The target is a response regulator from the Flavobacteriaceae, and the sequence used here may be just one domain of it. Its binding site runs from an exposed strand near the N-terminus across the neighbouring helices, offering backbone for pairing and a largely hydrophobic surface with some polar groups.

Target sequence: MVITDLSYVPDHREQKFSSGEQLIAALKIKHPQLPIIAYSVEDRLQRVRSLVLDHNLNAYVCKGRKGLDQLNTAILKVYEGEIYLSPQVENALSGKTTPVLEDYDIILMEQLANGLSQKEISDYFRDHSIQPYSLSSIEKKVGKLCTHFRAKNAIHLVALAKDLALI

The starting design is a 68-residue minibinder: SLVPYLPIDLAIVVERRDGRYYLSLYRDRNRPVATLRIDVDNAVDAVERAMEIGRREFGDRPYVIVVQ

Predicted structure:
Amino acid sequence: MVITDLSYVPDHREQKFSSGEQLIAALKIKHPQLPIIAYSVEDRLQRVRSLVLDHNLNAYVCKGRKGLDQLNTAILKVYEGEIYLSPQVENALSGKTTPVLEDYDIILMEQLANGLSQKEISDYFRDHSIQPYSLSSIEKKVGKLCTHFRAKNAIHLVALAKDLALI
Amino acid sequence: SLVPYLPIDLAIVVERRDGRYYLSLYRDRNRPVATLRIDVDNAVDAVERAMEIGRREFGDRPYVIVVQ
Repeated sequence: MVITDLSYVPDHREQKFSSGEQLIAALKIKHPQLPIIAYSVEDRLQRVRSLVLDHNLNAYVCKGRKGLDQLNTAILKVYEGEIYLSPQVENALSGKTTPVLEDYDIILMEQLANGLSQKEISDYFRDHSIQPYSLSSIEKKVGKLCTHFRAKNAIHLVALAKDLALI
Repeated sequence: SLVPYLPIDLAIVVERRDGRYYLSLYRDRNRPVATLRIDVDNAVDAVERAMEIGRREFGDRPYVIVVQ
């Protein structure tokens, strides 16, 4: 069983993955049955979900006041063959509300949060070669995102996306 | 160090210091009984060496590898 920190280094010379994340990925390729526990300050649910599912983590423990107690629980649970998430992020693996969000969806919601109208987003996507970029495609995608998140409108969608740490 | 706070007495701590990898072997939670400098070029090989040592020194007993 391996316990490692997921550290993000905000250096322009670094790759998009942390050294701890790169280690986990490589270890799981070579040793698929090796139990790995991540111990990290990251607590945004969509980010935690991505880390756990993409790297097949056995536990994710948030650093904090109760972090060491939770790490102890995680070790015992993982030895029993269970998956453990800190209570702060326990909903990261809830499947009933999980769309497959692509980079397109995240960028779209980020531009809504920056105050762009859907027409302005269409122009932004065209100018950045992000397809599809037609206004009708943008309108349909915002509608689908609102339905999925049970948002009443784009303003509510942005608020929910920020509450879920998607943006 | 996390080792004093773990629920398991047996641990191997993997550390990189000054471009070199070190393995510290714990049989209780207070201090290492041995520290080894190992000739490996990356963290994956360091963890694999720790797995080999853990299997040899601890057998089937529960232990943890901590990467710091």

At the outset, the binder's fourth strand (Val64, Ile65, Val67) lies along target residues Met1 to Thr4, and the loop leading into it reaches target Tyr79. The binder's first helix covers target Leu23, Leu27, Lys30, His31 and Leu34. Its N-terminal loop crosses target Tyr39 and the helix running from Leu68 to Tyr79.

All structures and outcomes here are computed, and no statement about binding has been checked by experiment. Each variant carries one mutation in the binder and is compared with the baseline, the best design up to that point.

## Variant 1: p.Pro62Arg

The mutation p.Pro62Arg, in the loop before the binder's fourth strand, is predicted to stabilize the complex. Proline and arginine both pack against target Tyr79, so the contacts alone do not explain the gain. Arginine's long side chain and flat guanidinium group may suit the aromatic ring better, and target Glu80 offers an opposite charge nearby, although no salt bridge is seen. Arg62 is carried forward.

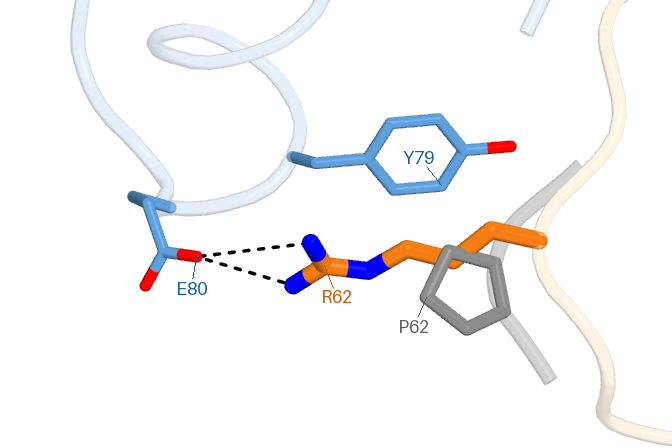
Close-up of p.Pro62Arg, with the old side chain in gray, the new one in orange and target Tyr79 and Glu80 in blue. In every panel, a dashed line is a polar contact in that particular model; the discussion ignores those that don't recur across predictions.

## Variant 2: p.Asp45Asn

With p.Asp45Asn, in the first helix, the ranking is essentially unchanged. Aspartate only grazes target Lys30, and asparagine does the same. Removing a negative charge near a lysine could be costly, but this pair seems too loosely associated to matter. Asp45 stays.

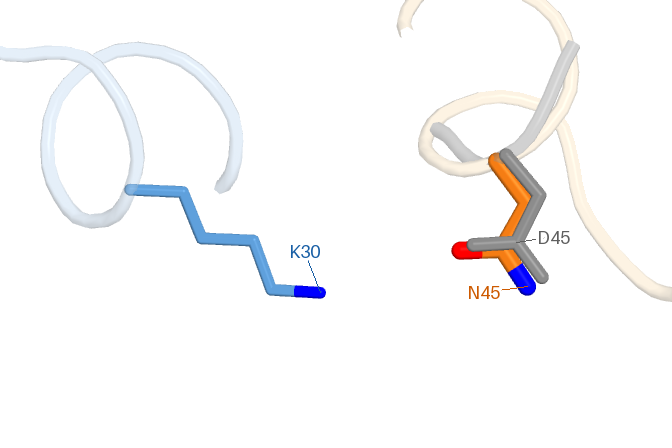
The mutation p.Asp45Asn beside target Lys30.

## Variant 3: p.Arg62Phe

The loop mutation p.Arg62Phe ranks far lower than the baseline. Where arginine rested on target Tyr79, phenylalanine merely brushes Tyr79 and Met1.

The neighbouring binder residues rearrange too. Tyr63 loses its backbone hydrogen bond to target Tyr79 and packs on Met1, while Val64 leaves target Ile3 and takes over from Ile65 in pairing with the Met1 backbone. A new contact between binder Leu6 and target Leu71 does not compensate. The rigid ring appears to disturb the alignment of the strands, and Arg62 is kept.

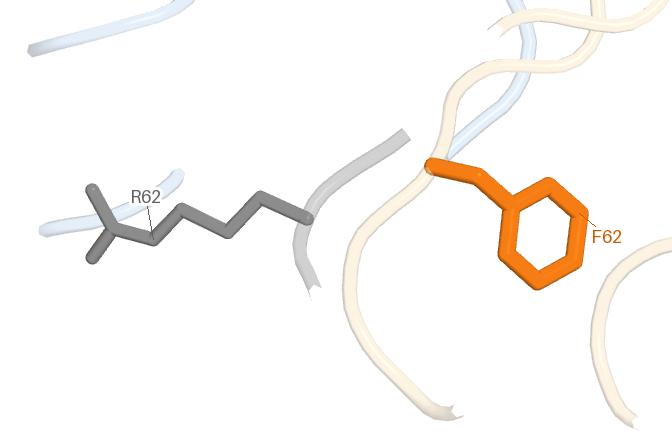
The mutation p.Arg62Phe, with the old binder laid onto the new pose and no target residue near enough to draw.

## Variant 4: p.Pro7Thr

In the N-terminal loop, p.Pro7Thr ranks higher. Proline packed on target Asn72, Ile75 and Leu76. Threonine keeps only Asn72 as a packing partner, but hydrogen bonds to it through both backbone and side chain. Proline has no backbone NH to donate, so replacing it plausibly lets the loop satisfy this polar residue.

Elsewhere, binder Leu6 settles on target Leu71 as binder Leu2 leaves it, and binder Val64 gains contact with target Ile75. These adjustments may contribute as well. The baseline now carries Thr7 and Arg62.

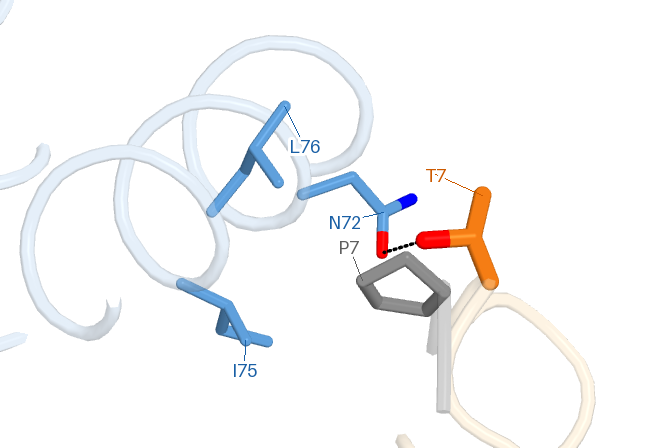
The mutation p.Pro7Thr against target Asn72, Ile75 and Leu76.

## Variant 5: p.Tyr63Ile

Just before the fourth strand, p.Tyr63Ile is predicted to destabilize the complex. The backbone hydrogen bond to target Tyr79 survives, but the adjacent binder Val64 loses its packing on target Ile75. Isoleucine branches close to the main chain, which may alter the loop enough to displace its neighbour. The mutation is dropped.

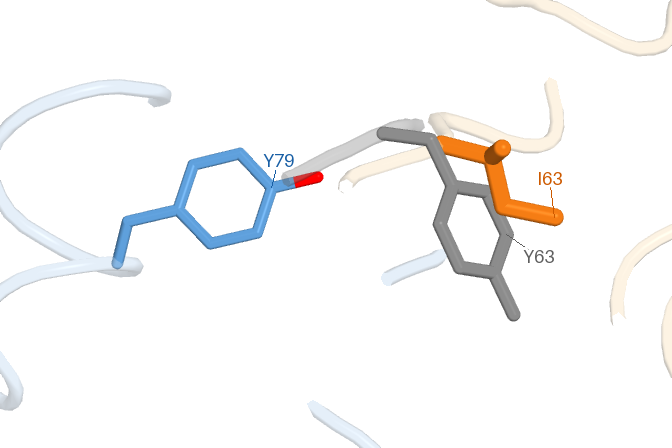
The mutation p.Tyr63Ile next to target Tyr79.

## Variant 6: p.Leu6Gln

A lower ranking follows p.Leu6Gln in the N-terminal loop. Leucine sat on the hydrophobic pair of target Leu71 and Ile75, whereas glutamine makes only a glancing contact with Asn72. Binder Thr7 and Ile8 pick up packing on target Leu76 and Tyr79, respectively, without making up the difference. A polar amide is probably a poor cover for this aliphatic patch, and Leu6 remains.

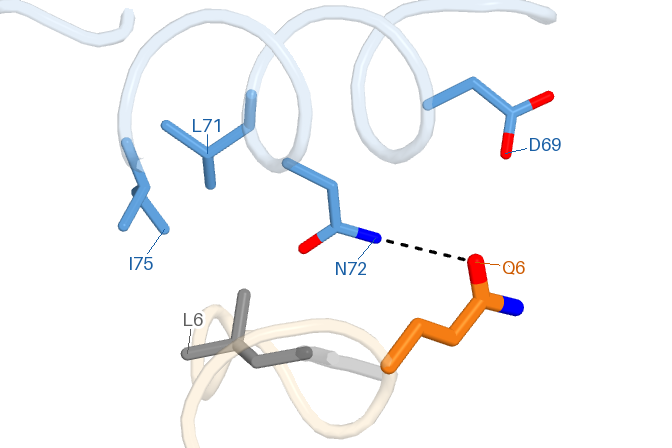
The mutation p.Leu6Gln among target Asp69, Leu71, Asn72 and Ile75.

## Variant 7: p.Arg62Phe

Made on the baseline that now contains Thr7, p.Arg62Phe is predicted to destabilize the complex severely. The pose shifts, and position 62 exchanges its packing on target Tyr79 for a backbone hydrogen bond, which binder Tyr63 loses. Binder Arg61 moves onto Tyr79, and Tyr63 onto target Ile3. Binder Val64 gives up target Ile3 and Ile75 and pairs with the Met1 backbone.

Contacts passing to the preceding residue suggest that the segment slips out of register, much as in variant 3. Arg62 is again retained.

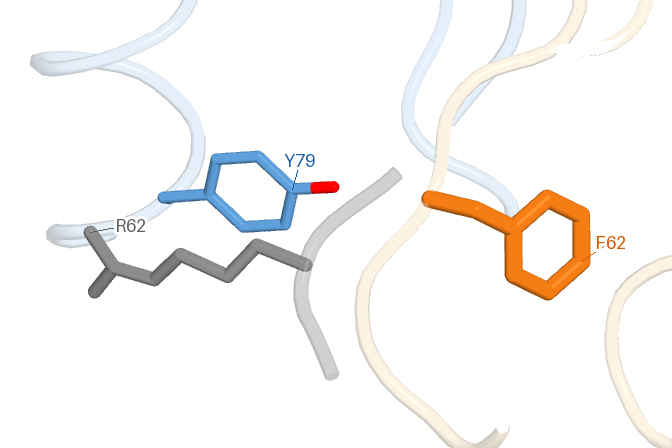
The mutation p.Arg62Phe near target Tyr79, with the old binder laid onto the new pose.

## Variant 8: p.Ala43Met

The first-helix mutation p.Ala43Met ranks level with the baseline. Alanine already packs on target Leu23, and methionine does so without finding another partner. There seems to be room for a longer hydrophobic side chain but little reward for one, so Ala43 stays.

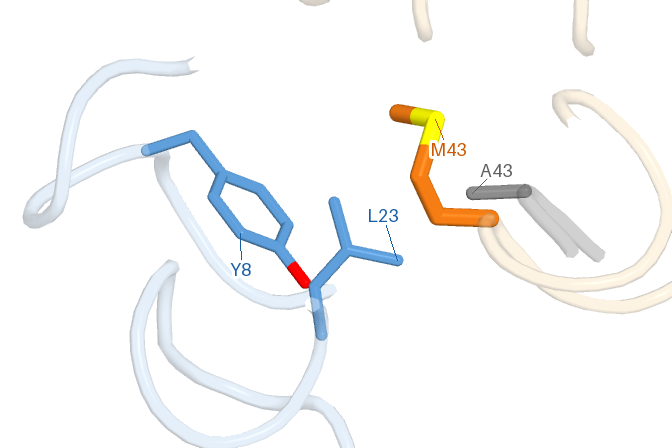
The mutation p.Ala43Met with target Tyr8 and Leu23.

## Variant 9: p.Ala43Ser

At the same helical position, p.Ala43Ser has no appreciable effect on predicted stability. The small, polar serine touches target Leu23 more lightly than alanine did, while binder Val44 begins to pack there. The neighbour may be making up for the loss, which would fit a tolerant position. The baseline is unchanged.

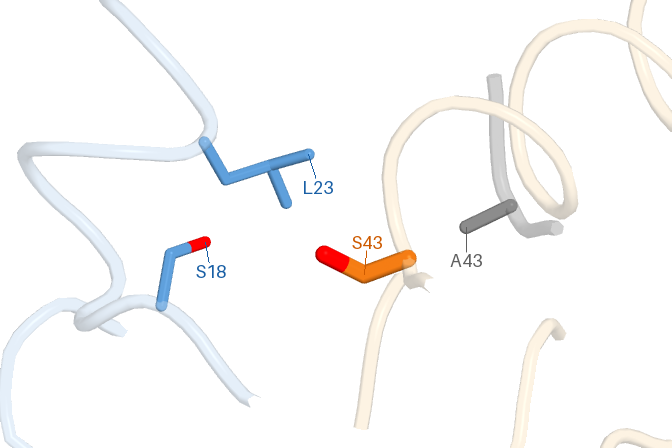
The mutation p.Ala43Ser with target Ser18 and Leu23.

## Variant 10: p.Ile8Leu

Exchanging isomers in the N-terminal loop, p.Ile8Leu leaves the ranking about where it was. In the current baseline, isoleucine only skims target Ile75 and Tyr79, while leucine packs properly on Ile75. The two have the same size and similar hydrophobicity, and apparently serve equally well. Ile8 is kept.

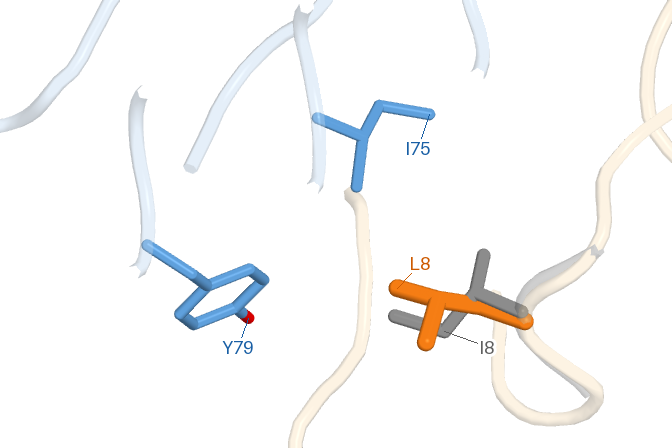
The mutation p.Ile8Leu facing target Ile75 and Tyr79.

## Variant 11: p.Ile8Ala

Shortening that side chain with p.Ile8Ala is predicted to destabilize the complex. The light contacts with target Ile75 and Tyr79 disappear, and alanine makes no lasting contact of its own. Together with the leucine result, this suggests that hydrophobic bulk matters here, either to shield the target surface or to support the binder's loop. Alanine is not adopted.

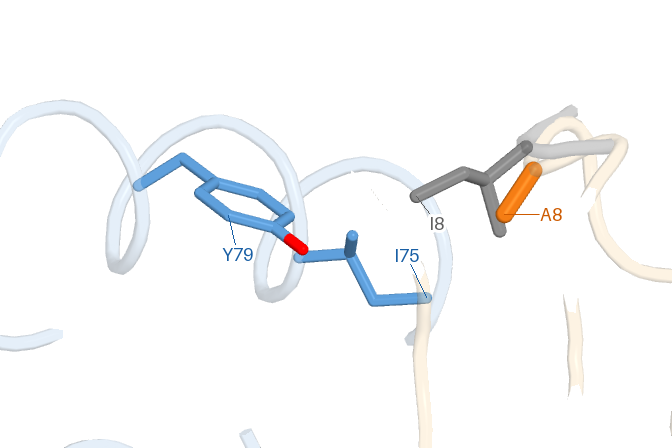
The mutation p.Ile8Ala facing target Ile75 and Tyr79.

## Variant 12: p.Leu2Met

Near the binder's N-terminus, p.Leu2Met ranks neither higher nor lower to any real degree. Methionine preserves leucine's packing on target Tyr39 and also reaches Leu71. Binder Leu6 already covers Leu71, which may be why the added contact brings no clear benefit. Leu2 remains.

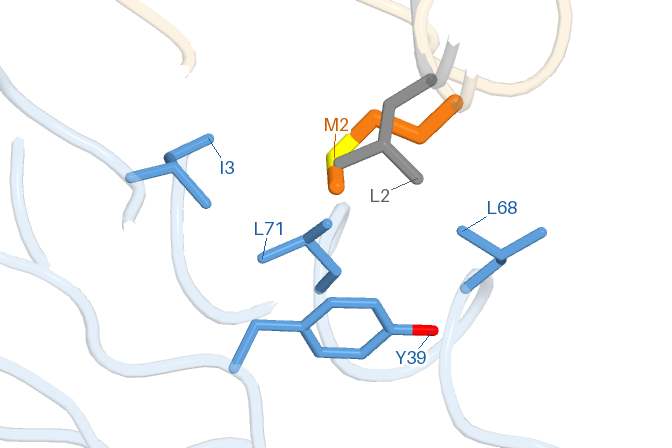
The mutation p.Leu2Met among target Ile3, Tyr39, Leu68 and Leu71.

## Variant 13: p.Arg62Gly

Removing the side chain through p.Arg62Gly gives a variant that ranks lower. Arginine's packing on target Tyr79 dwindles to a faint touch, and glycine probably makes the loop more flexible too. Size alone cannot be the requirement, since phenylalanine fares very poorly here. The position seems to favor a side chain that lies against Tyr79 without displacing the loop, and Arg62 stays.

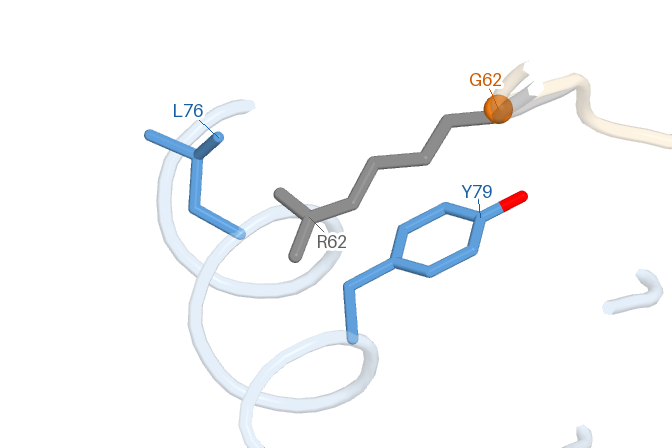
The mutation p.Arg62Gly near target Leu76 and Tyr79.

## Variant 14: p.Leu6Tyr

The N-terminal loop mutation p.Leu6Tyr is predicted to destabilize the complex. Tyrosine maintains leucine's contacts with target Leu71 and Ile75 and extends to Ile3, but binder Thr7 loses its side-chain hydrogen bond to target Asn72. The larger ring may fit the patch awkwardly and nudge the loop, with the lost bond a symptom of that strain. Leu6 is retained.

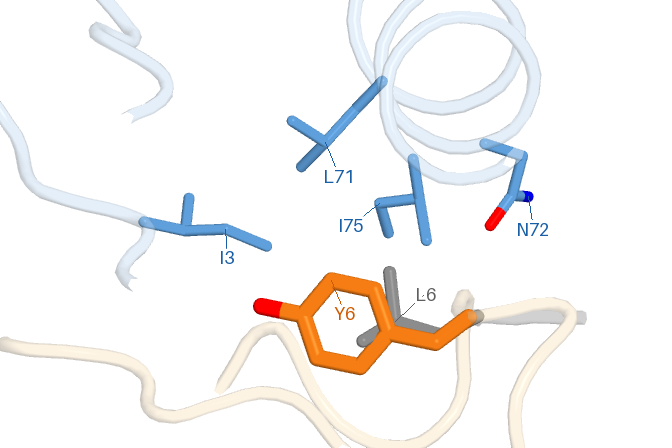
The mutation p.Leu6Tyr among target Ile3, Leu71, Asn72 and Ile75.

## Variant 15: p.Thr7Lys

One residue along, p.Thr7Lys ranks on a par with the baseline. Lysine keeps the backbone hydrogen bond and the packing on target Asn72, but lacks threonine's side-chain bond. That bond therefore looks dispensable, and the gain over proline more likely comes from the backbone. Thr7 stays in place.

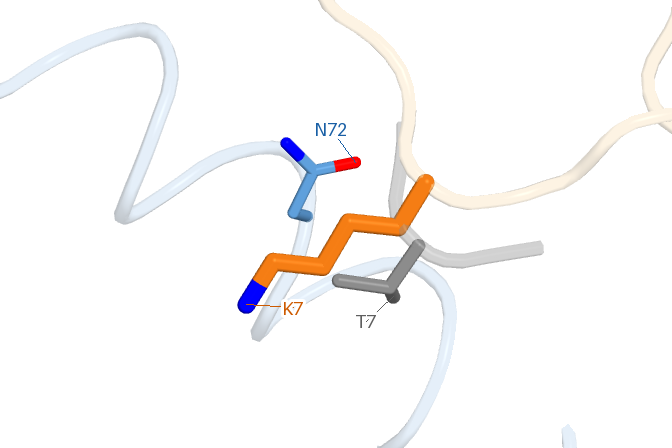
The mutation p.Thr7Lys beside target Asn72.

## Variant 16: p.Asp45Glu

Predicted stability hardly moves with p.Asp45Glu in the first helix. Despite its longer reach, glutamate forms no salt bridge to target Lys30 and loses even aspartate's marginal contact. As with asparagine, the result points to a position outside the working interface. Asp45 is kept.

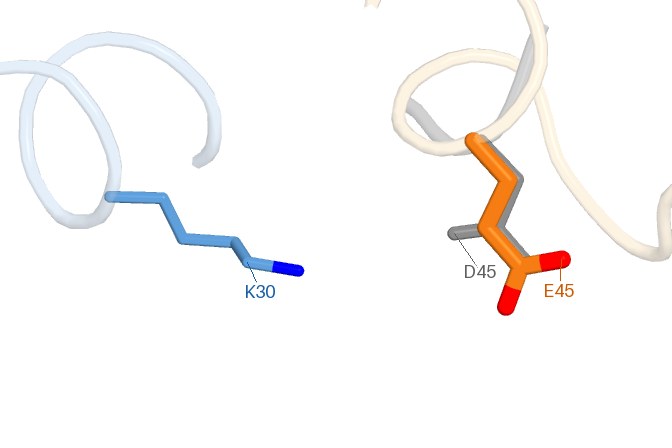
The mutation p.Asp45Glu with target Lys30.

## Variant 17: p.Tyr63Arg

Placing p.Tyr63Arg in the loop before the fourth strand makes little difference to the ranking. The hydrogen bond to target Tyr79 comes from the backbone, and arginine preserves it. An aromatic ring thus seems unnecessary. Tyrosine and arginine both lack the early branch of isoleucine, consistent with shape being the difficulty in variant 5. Tyr63 remains.

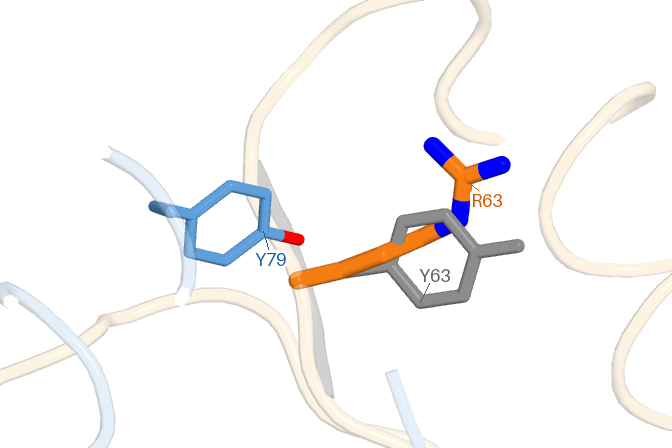
The mutation p.Tyr63Arg next to target Tyr79.

## Variant 18: p.Tyr5Glu

The variant carrying p.Tyr5Glu in the N-terminal loop ranks about the same as the baseline. Like tyrosine, glutamate packs on target Leu68 and makes a backbone hydrogen bond to Asn72. Its methylene groups may supply enough nonpolar contact while the charge stays in solvent. The mutation is not carried forward.

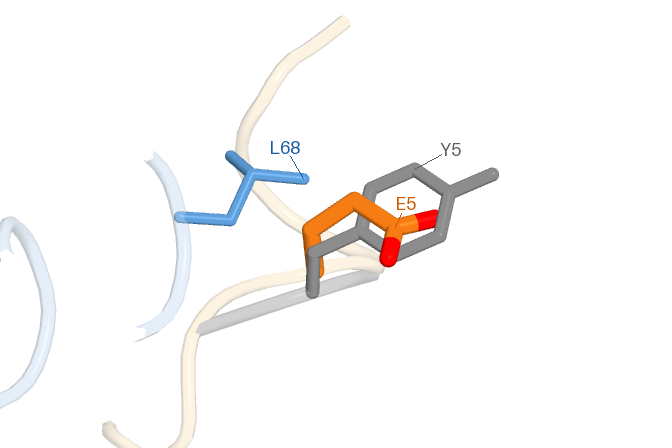
The mutation p.Tyr5Glu against target Leu68.

## Variant 19: p.Leu6Glu

At the next loop position, p.Leu6Glu ranks far lower. Glutamate abandons leucine's packing on target Leu71 and Ile75 and finds no stable partner. Much of the loop lets go with it: binder Leu2 leaves target Tyr39, Tyr5 leaves target Leu68, and Thr7 loses its backbone hydrogen bond to target Asn72. New packing of binder Val66 on target Ile3 does not offset this.

Burying a carboxylate on an aliphatic surface is costly, and the spreading losses suggest that Leu6 anchors the loop. It stays in the baseline.

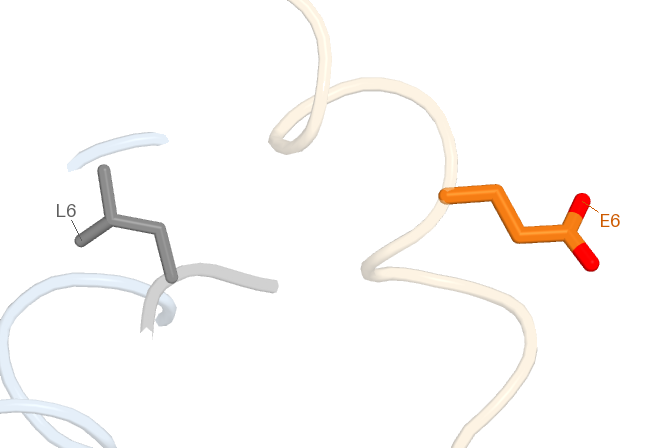
The mutation p.Leu6Glu, with the old binder laid onto the new pose and no target residue within drawing distance.

## The resulting design

The best design overall is variant 4, which combines p.Pro7Thr with p.Pro62Arg. It ranks far higher than the starting design, and its interface is predicted with confidence.

Its sequence is: SLVPYLTIDLAIVVERRDGRYYLSLYRDRNRPVATLRIDVDNAVDAVERAMEIGRREFGDRRYVIVVQ

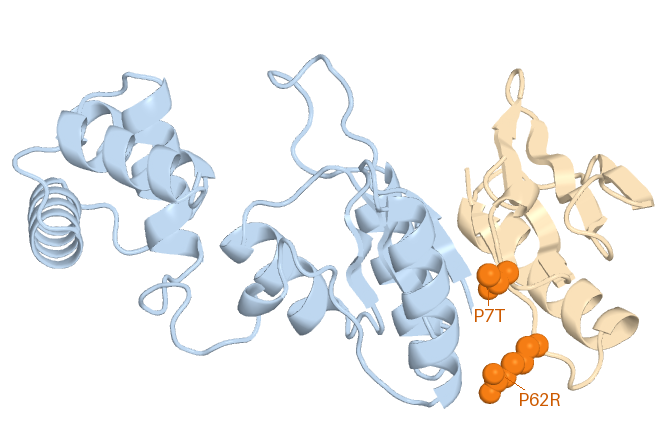
The whole final complex, with the target in pale blue, the binder in pale orange and the side chains changed from the start as orange spheres.

## What this target wants from a binder

Along the target helix from Leu68 to Tyr79, the predictions favor an aliphatic anchor and an available backbone. Leucine at binder position 6 suits target Leu71 and Ile75 better than glutamine, tyrosine or, especially, glutamate. Position 7 does better with threonine or lysine than with proline, probably because their backbone can bond to target Asn72. Position 8 needs hydrophobic bulk, as in isoleucine or leucine, with alanine best avoided.

At target Tyr79, the predictions favor arginine at binder position 62 over proline or glycine, and strongly over phenylalanine. Position 63 bonds through its backbone and accepts tyrosine or arginine, while isoleucine is disfavored. Binder positions 2, 5, 43 and 45 tolerate the substitutions tried.

The rest of the modelled interface was never mutated, so its preferences are untested. Binder Ile65 and Val67 pair with the target's N-terminal strand, and Val64 packs on target Ile3 and Ile75. In the first helix, binder Val47 covers target Leu27, Met51 covers target His31 and Leu34, and Glu48 forms a salt bridge to target Lys30 and a hydrogen bond to His31. The largest predicted losses accompany a slipped strand pairing or a detached N-terminal loop, so the predictions favor designs that hold both in place.